# Shaping a minibinder for pyridoxamine 5'-phosphate oxidase

The binder covers a patch of strands, loops and short helical stretches on pyridoxamine 5'-phosphate oxidase from a Chloroflexota bacterium. The patch mixes charged and aromatic side chains, and the 64-residue binder meets it mainly with its third helix. All structures and outcomes here are computed predictions, not measurements.

Target sequence: MNVISTEAQKRLETEQNIWMGSVRPDGRPHLAPIWFVWEAGKIYVSTDPKSVKAHNIQSNPRVVMALESGLKPVICEGSAETVSAPWPEEIIAAFLKKYEWDITKEEQYNQLIAITPDRWLVW

Starting binder: SRRERRMKRKLLRELERIEKKFAGTKKAEKAKELIARFRVLIAQASEEDLDDVGELIFMTFSQL

Modelled complex:
């Protein structure tokens, strides 16, 4: 488990979007941008349970996450799991602070997924 | 498919609602530009991609 730099952690806290890579049941890759929060050593996203990414993690929990910059990449590999309600208050607060978005009132993008990083590539 | 057409129609109605929301604001011209791009994306999308397209619309106009 790698400890990431203070600079990389600040970017995870402040950057708006992260690319989420996942694998379909037939092995084809999927890549999409998504809002996220960085809390307690994990990346959290809240997405539509009908989305391709939500479906993909049911059969294969391996994901790759990358911030937008190719010049100063922040990339991790990790495992995704759906977080059961009731959700941790600190995660709810993080989405509210970062996006002014109350995920507990969301009717569509209401599958909370936690990504536990196990490998980093950071510049 | 019938589900695909229903989903596309729903997303197009969402774009109409968004256009009205931004009409008369400082962001109106940017919103029109982005809406035009999303109409193309919706037309091209297959059923499996439409929920992701909907999420991208949500993210884009929530940040606008």
């Amino acid at each position: 488990m790698n400890v990431i730099s203070t600079e990389a952690q600040k970017r995870l806290e402040t950057e708006q979007n992260i690319w989420m890579g996942s694998v379909r049941p037939d092995g084809r890759p999927h890549l999409a941008p998504i809002w996220f929060v960085w809390e307690a050593g994990k990346i959290y996203v809240s997405t539509d349970p009908k989305s391709v990414k939500a479906h993909n993690i049911q059969s294969n929990p391996r994901v790759v996450m990358a911030l937008e910059s190719g010049l100063k990449p922040v990339i991790c590999e990790g495992s995704a799991e759906t977080v059961s309600a009731p959700w941790p208050e600190e995660i709810i607060a993080a989405f509210l602070k970062k996006y002014e978005w109350d995920i507990t009132k969301e009717e569509q993008y209401n599958q909370l997924i936690a990504i536990t990083p196990d490998r980093w590539l950071v510049w | 498919s019938r589900r695909e057409r229903r989903m596309k129609r729903k997303l197009l109605r969402e774009l109409e609602r968004i256009e009205k929301k931004f009409a008369g604001t400082k962001k109106a011209e940017k919103a029109k530009e982005l809406i035009a791009r999303f109409r193309v994306l919706i037309a091209q999308a297959s059923e499996e991609d439409l929920d992701d397209v909907g999420e991208l619309i949500f993210m884009t106009f929530s940040q606008l």

Each mutant is made from the current lead and compared with it. Mutations are always in the binder, and the partners they touch belong to the target.

## Along the third helix

Problem: Binder E48 forms salt bridges with target R24 and R28, F58 rests on W35, W101 and Y109, and Q63 lies against W35. Are E48S, F58E and Q63M worth making?

Solution: Probably not; predicted binding falls sharply. No reliable pose emerges. Losing salt bridges and placing a charge among aromatic rings could both be costly.

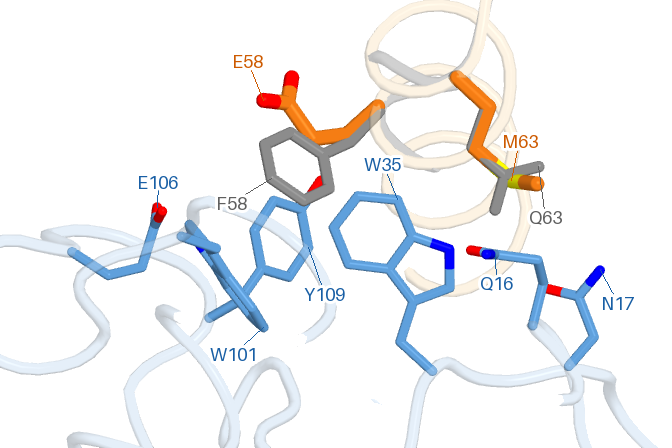
F58E and Q63M, overlaid on the earlier pose near target W35, W101 and Y109, with old side chains gray, new ones orange and target residues blue. The close-ups each come from a single predicted structure, whose polar contacts are dashed; a bond that most other predictions lack is treated as absent in the text.

Problem: Binder E48 pairs with the target arginines, E55 touches T47, K53 and Y109, and S62 touches W35. Does combining E48Q, E55W and S62L improve on the current lead?

Solution: No, it is a predicted step backward. W55 and L62 both pack against target W35 and W101, but Q48 only hydrogen-bonds to R28. The added packing apparently cannot replace the lost polar contacts.

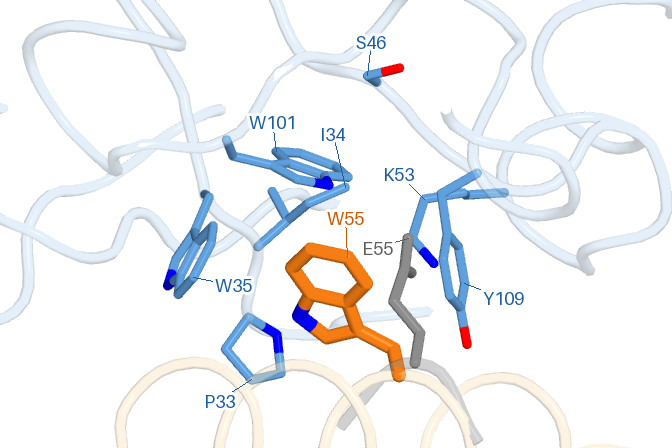
E55W beside target I34, W35, W101 and Y109.

Problem: Binder D51 sits by target D48 and K50, D52 bonds with H30 and K53, and M59 covers P33, I34 and W35. Is affinity likely to rise or fall with D51E, D52M and M59Q?

Solution: It is likely to fall steeply. The placement becomes uncertain, perhaps because methionine cannot make the polar bonds of D52, though no mutation is isolated.

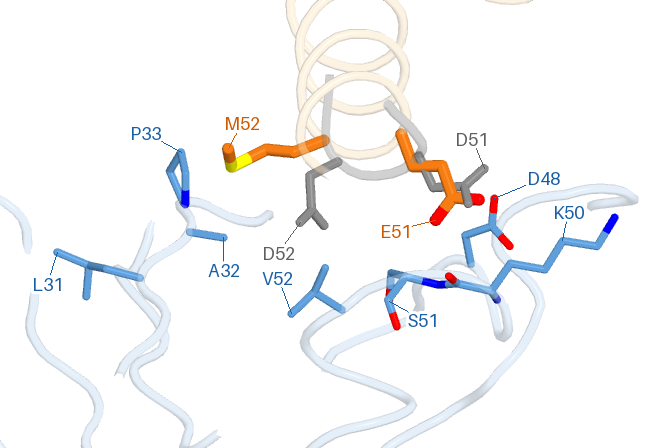
D51E and D52M near target D48, K50 and S51.

Problem: Binder E48 and D52 pair with positive target residues, while S62 touches W35. Which way do E48W, D52V and S62M shift affinity?

Solution: Far downward, by prediction. No dependable pose is found, plausibly because hydrophobic side chains now face a positive patch.

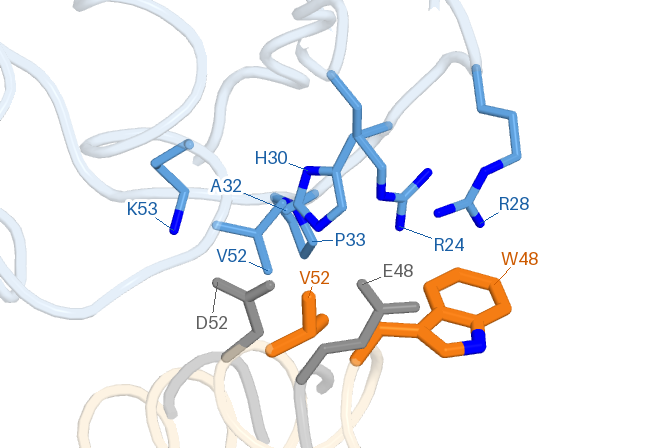
D52V and E48W near target R24, R28, H30 and K53.

Problem: Binder E55 touches target T47, K53 and Y109, M59 covers P33 through W35, and Q63 meets W35. Do E55Q, M59Q and Q63H help or harm?

Solution: They help predicted binding, and this mutant becomes the current lead. Q55 gives up the K53 salt bridge but packs on target I34 and hydrogen-bonds to the S46 backbone. Q59 bonds to the backbone of W35, and H63 to that of Y99. These backbone bonds may explain the gain, which belongs to the mutations jointly.

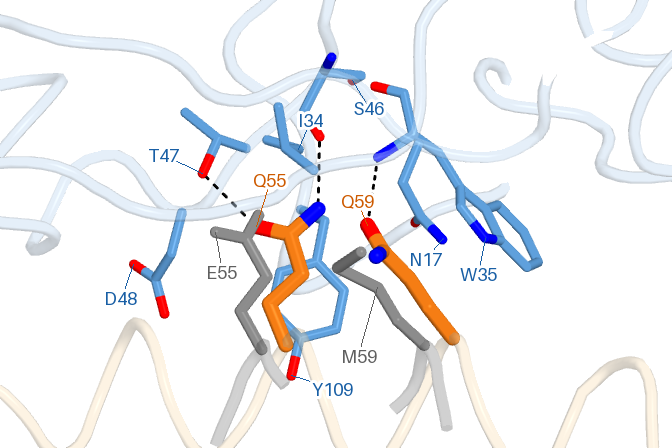
E55Q and M59Q beside target I34, W35, S46 and T47.

## Around the target's aromatic residues

Problem: Binder G54 hydrogen-bonds to target Y109 through its backbone. Is G54L worth trying?

Solution: Probably not; binding is predicted to weaken. L54 keeps that bond, but binder Q55 loses its own backbone bond to Y109, and D51 leaves target K50 and S51. The bulk may nudge the helix out of position.

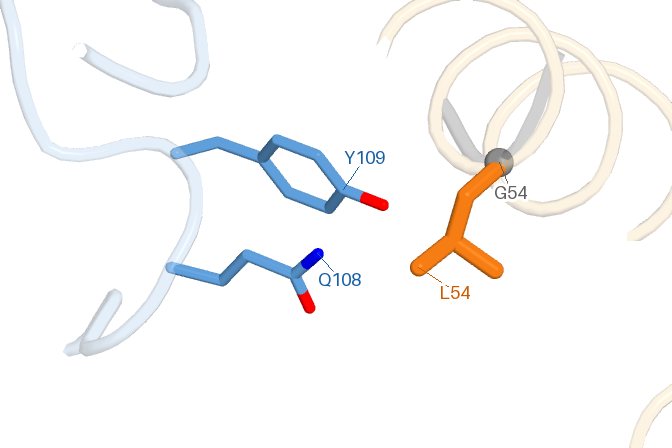
G54L beside target Q108 and Y109.

Problem: Binder E16, in the first helix, has no lasting target contact, while Q55 and Q59 bond to the target backbone. Are E16K, Q55E and Q59M an improvement?

Solution: No, the prediction is worse. K16 also makes no lasting contact. E55 regains target K53 and M59 regains P33 and I34, but the backbone bonds to S46, W35 and Y99 disappear, suggesting that they matter more.

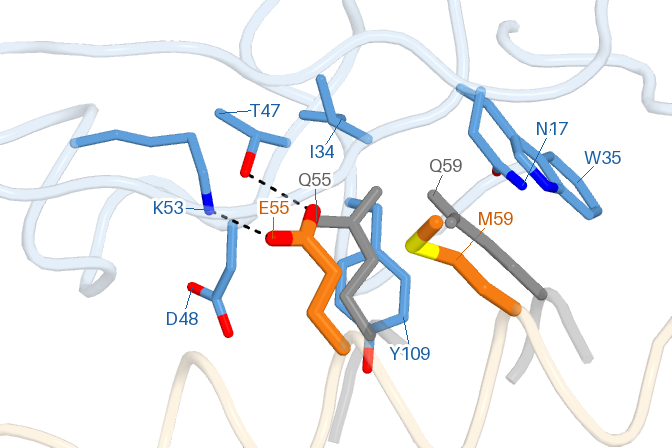
Q55E and Q59M near target I34, W35, T47 and K53.

Problem: Binder E48 touches target R24, R28 and V52, F58 rests on W101 and Y109, and Q59 bonds to W35. Would E48L, F58N and Q59W gain or lose affinity?

Solution: A large loss is likely. The binder has no well-defined placement. Charge pairing, ring packing and hydrogen bonding all change together, so the cause is unresolved.

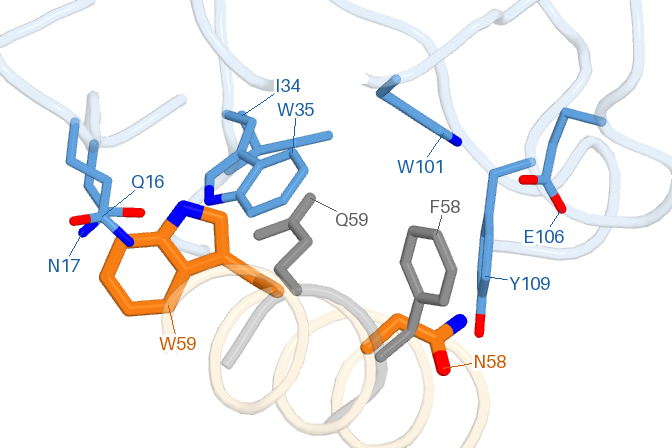
Q59W and F58N, overlaid on the earlier pose near target W35, W101 and Y109.

Problem: Binder D51 touches target K50 and S51, Q55 bonds to S46 and T47, and F58 packs against W101 and Y109. Where do D51Q, Q55I and F58L move affinity?

Solution: Sharply downward, in the prediction. The pose is unreliable. Isoleucine cannot make glutamine's side-chain bonds, and leucine may cover the rings less well.

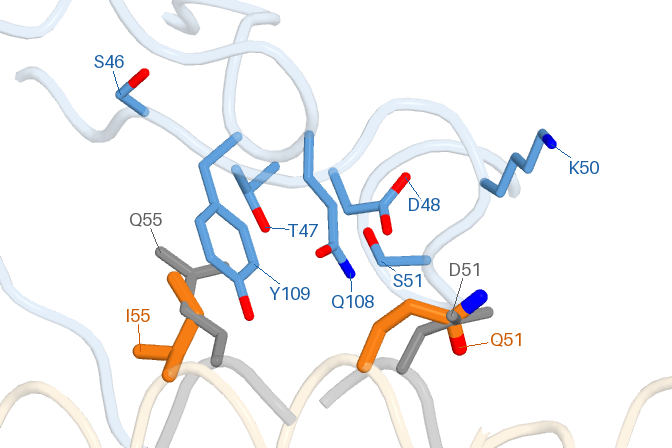
Q55I and D51Q near target S46, T47, D48 and K50.

## The positive patch and the neighboring strand

Problem: Binder E48 pairs with target R24 and R28 and touches V52. Does E48M help or harm?

Solution: It badly harms predicted binding. M48 still touches V52, and binder D49 picks up a salt bridge to R24, evidently a poor substitute. Position 48 seems to need its charge.

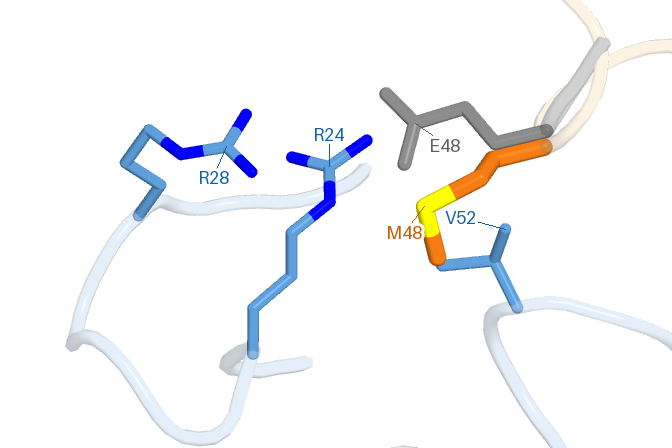
E48M beside target R24, R28 and V52.

Problem: Binder E48 and D52 hold salt bridges, and Q55 bonds to target S46 and T47. Are E48Q, D52S and Q55R worthwhile?

Solution: Probably not; a steep drop in binding is predicted. No trustworthy pose results. Removing acids and adding arginine probably suits this positive surface poorly.

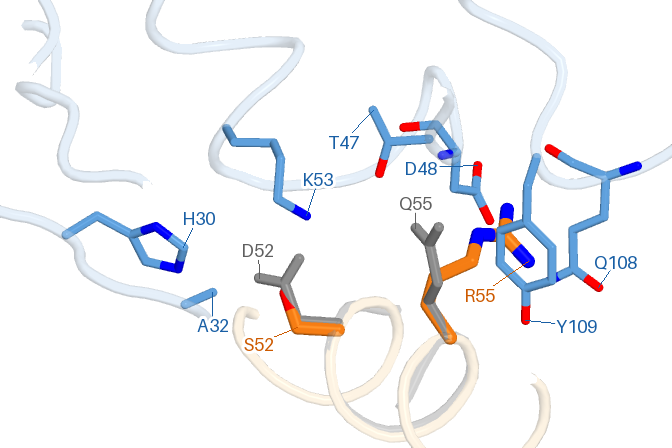
Q55R and D52S, overlaid on the earlier pose near target H30, T47 and K53.

Problem: Binder D52 hydrogen-bonds to target H30 and forms a salt bridge with K53. Is D52N an improvement?

Solution: No, it is a large predicted setback. N52 hydrogen-bonds to both partners and has nearly the same shape, so the missing charge is the likely cause.

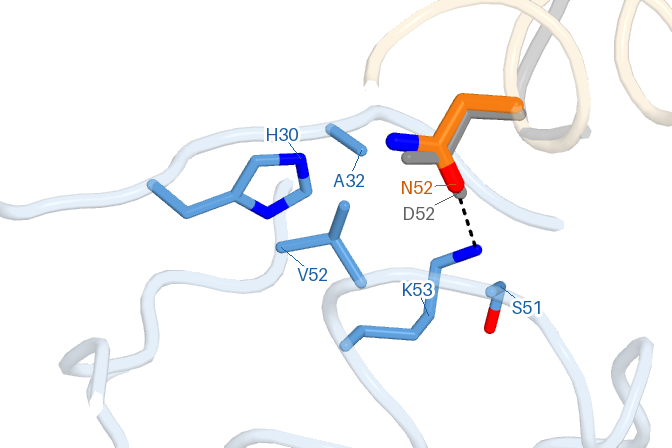
D52N beside target H30 and K53.

Problem: Binder Q55 packs on target I34, T47 and Y109 and bonds to S46 and T47. Should Q55F gain or lose affinity?

Solution: It is expected to lose a great deal. No convincing pose remains. The ring offers no hydrogen-bonding groups and may also be too bulky.

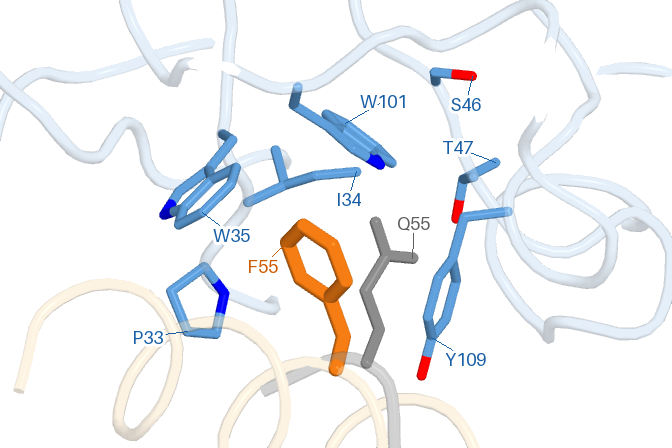
Q55F near target I34, S46, T47 and Y109.

Problem: Binder Q55 makes those same contacts, and leucine is closer to it in size. Which way does Q55L shift affinity?

Solution: Predicted affinity drops far. L55 preserves the packing but loses the bonds to target S46 and T47, and binder H63 loses its bond to Y99. Filling the space seems insufficient without polar groups.

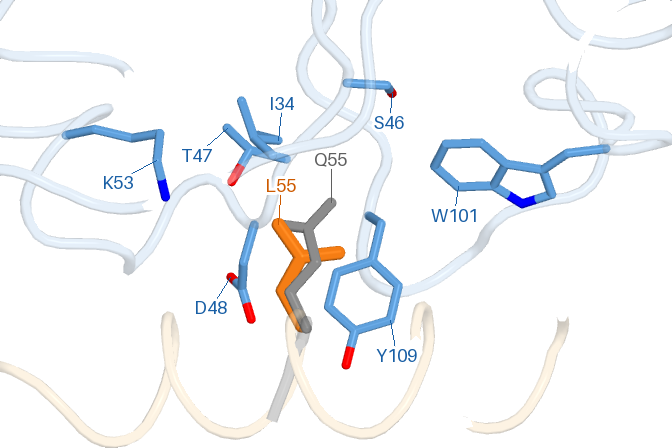
Q55L beside target I34, S46, T47 and Y109.

## The loop around target K50 and the interface edges

Problem: Binder D51 packs on target K50 and S51, close to the similarly charged D48. Does D51P help or harm?

Solution: It helps in the prediction and becomes the current lead. P51 packs on target D48, K50 and S51, although binder E48 loses its salt bridge to R28. Relief of repulsion is a likely reason, and proline may also steady the early part of the helix.

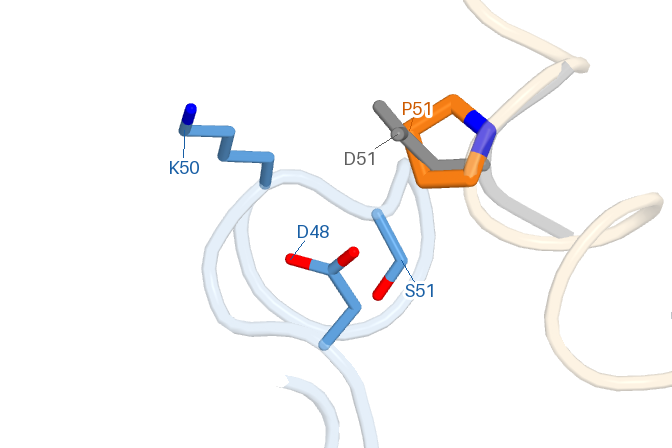
D51P beside target D48, K50 and S51.

Problem: Binder E48 touches target R24 and V52, D49 has no stable contact, and P51 rests on the loop. Are E48M, D49T and P51R worth making?

Solution: Probably not; modelled binding falls heavily. R51 pairs with target D48 but sits near the positive K50, and T49 only grazes R24 and V52. M48 loses the R24 salt bridge, which may be enough, given how E48M fares alone.

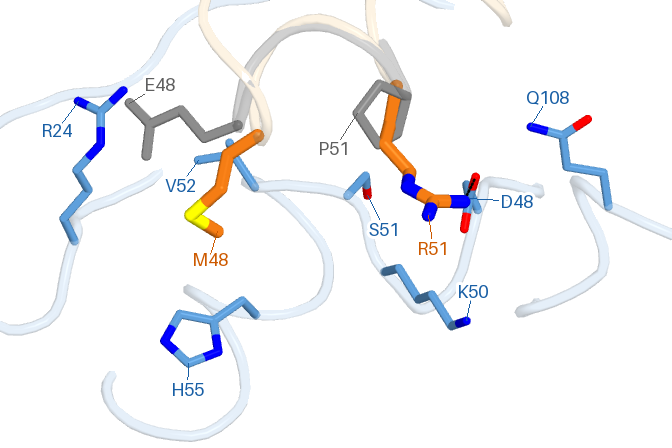
P51R and E48M near target R24, D48, K50 and V52.

Problem: Binder R3, in the first helix, lies near the like charge of target K50. Is R3K an improvement?

Solution: No, it is predicted to be on par, so R3 stays. K3 makes no persistent target contact, suggesting that this position contributes little.

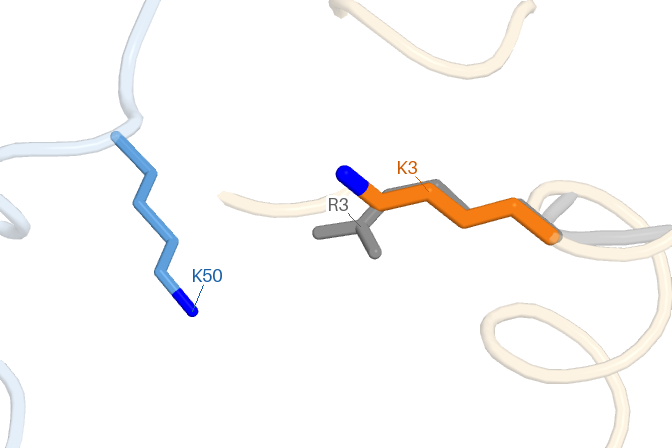
R3K near target K50.

Problem: Binder K32, in the second helix, has no regular target contact, Q55 bonds to S46 and T47, and H63 touches W35 and Y99. Do K32R, Q55E and H63E gain or lose affinity?

Solution: They likely lose a lot. R32 stays clear of the target, E55 pairs with K53 and bonds to the D48 backbone, and E63 bonds to N17 and W35. Lost bonds to target S46 and Y99, and between binder D52 and target H30, may outweigh these additions.

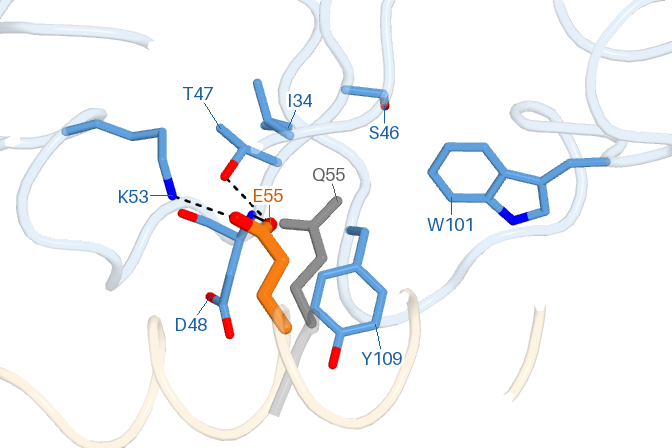
Q55E beside target S46, T47, D48 and K53.

## What this target wants

The best design carries D51P, E55Q, M59Q and Q63H. It is predicted to bind far better than the starting binder, with a confidently modelled interface.

Final binder: SRRERRMKRKLLRELERIEKKFAGTKKAEKAKELIARFRVLIAQASEEDLPDVGQLIFQTFSHL

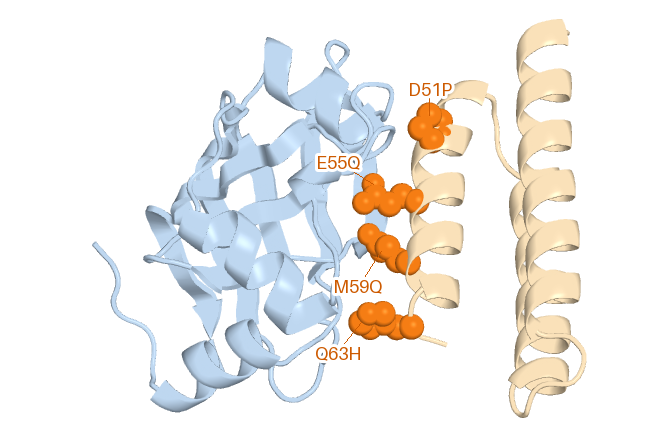
The whole final complex, with the target pale blue, the binder pale orange and side chains that differ from the start as orange spheres.

The predictions favor acids at binder positions 48 and 52, facing target R24 and K53, with proline at 51 and glycine at 54. They favor glutamine at 55 and 59 and histidine at 63, which reach the target backbone at S46, W35 and Y99, although these mutations improve the design only as a tested group. F58 is worth keeping against target W101 and Y109, but it is never changed alone.

They argue against neutralizing binder E48 or D52, adding bulk at 54, or putting hydrophobic side chains at 55. On this surface, extra packing appears to be a poor trade for well-placed charges and hydrogen bonds.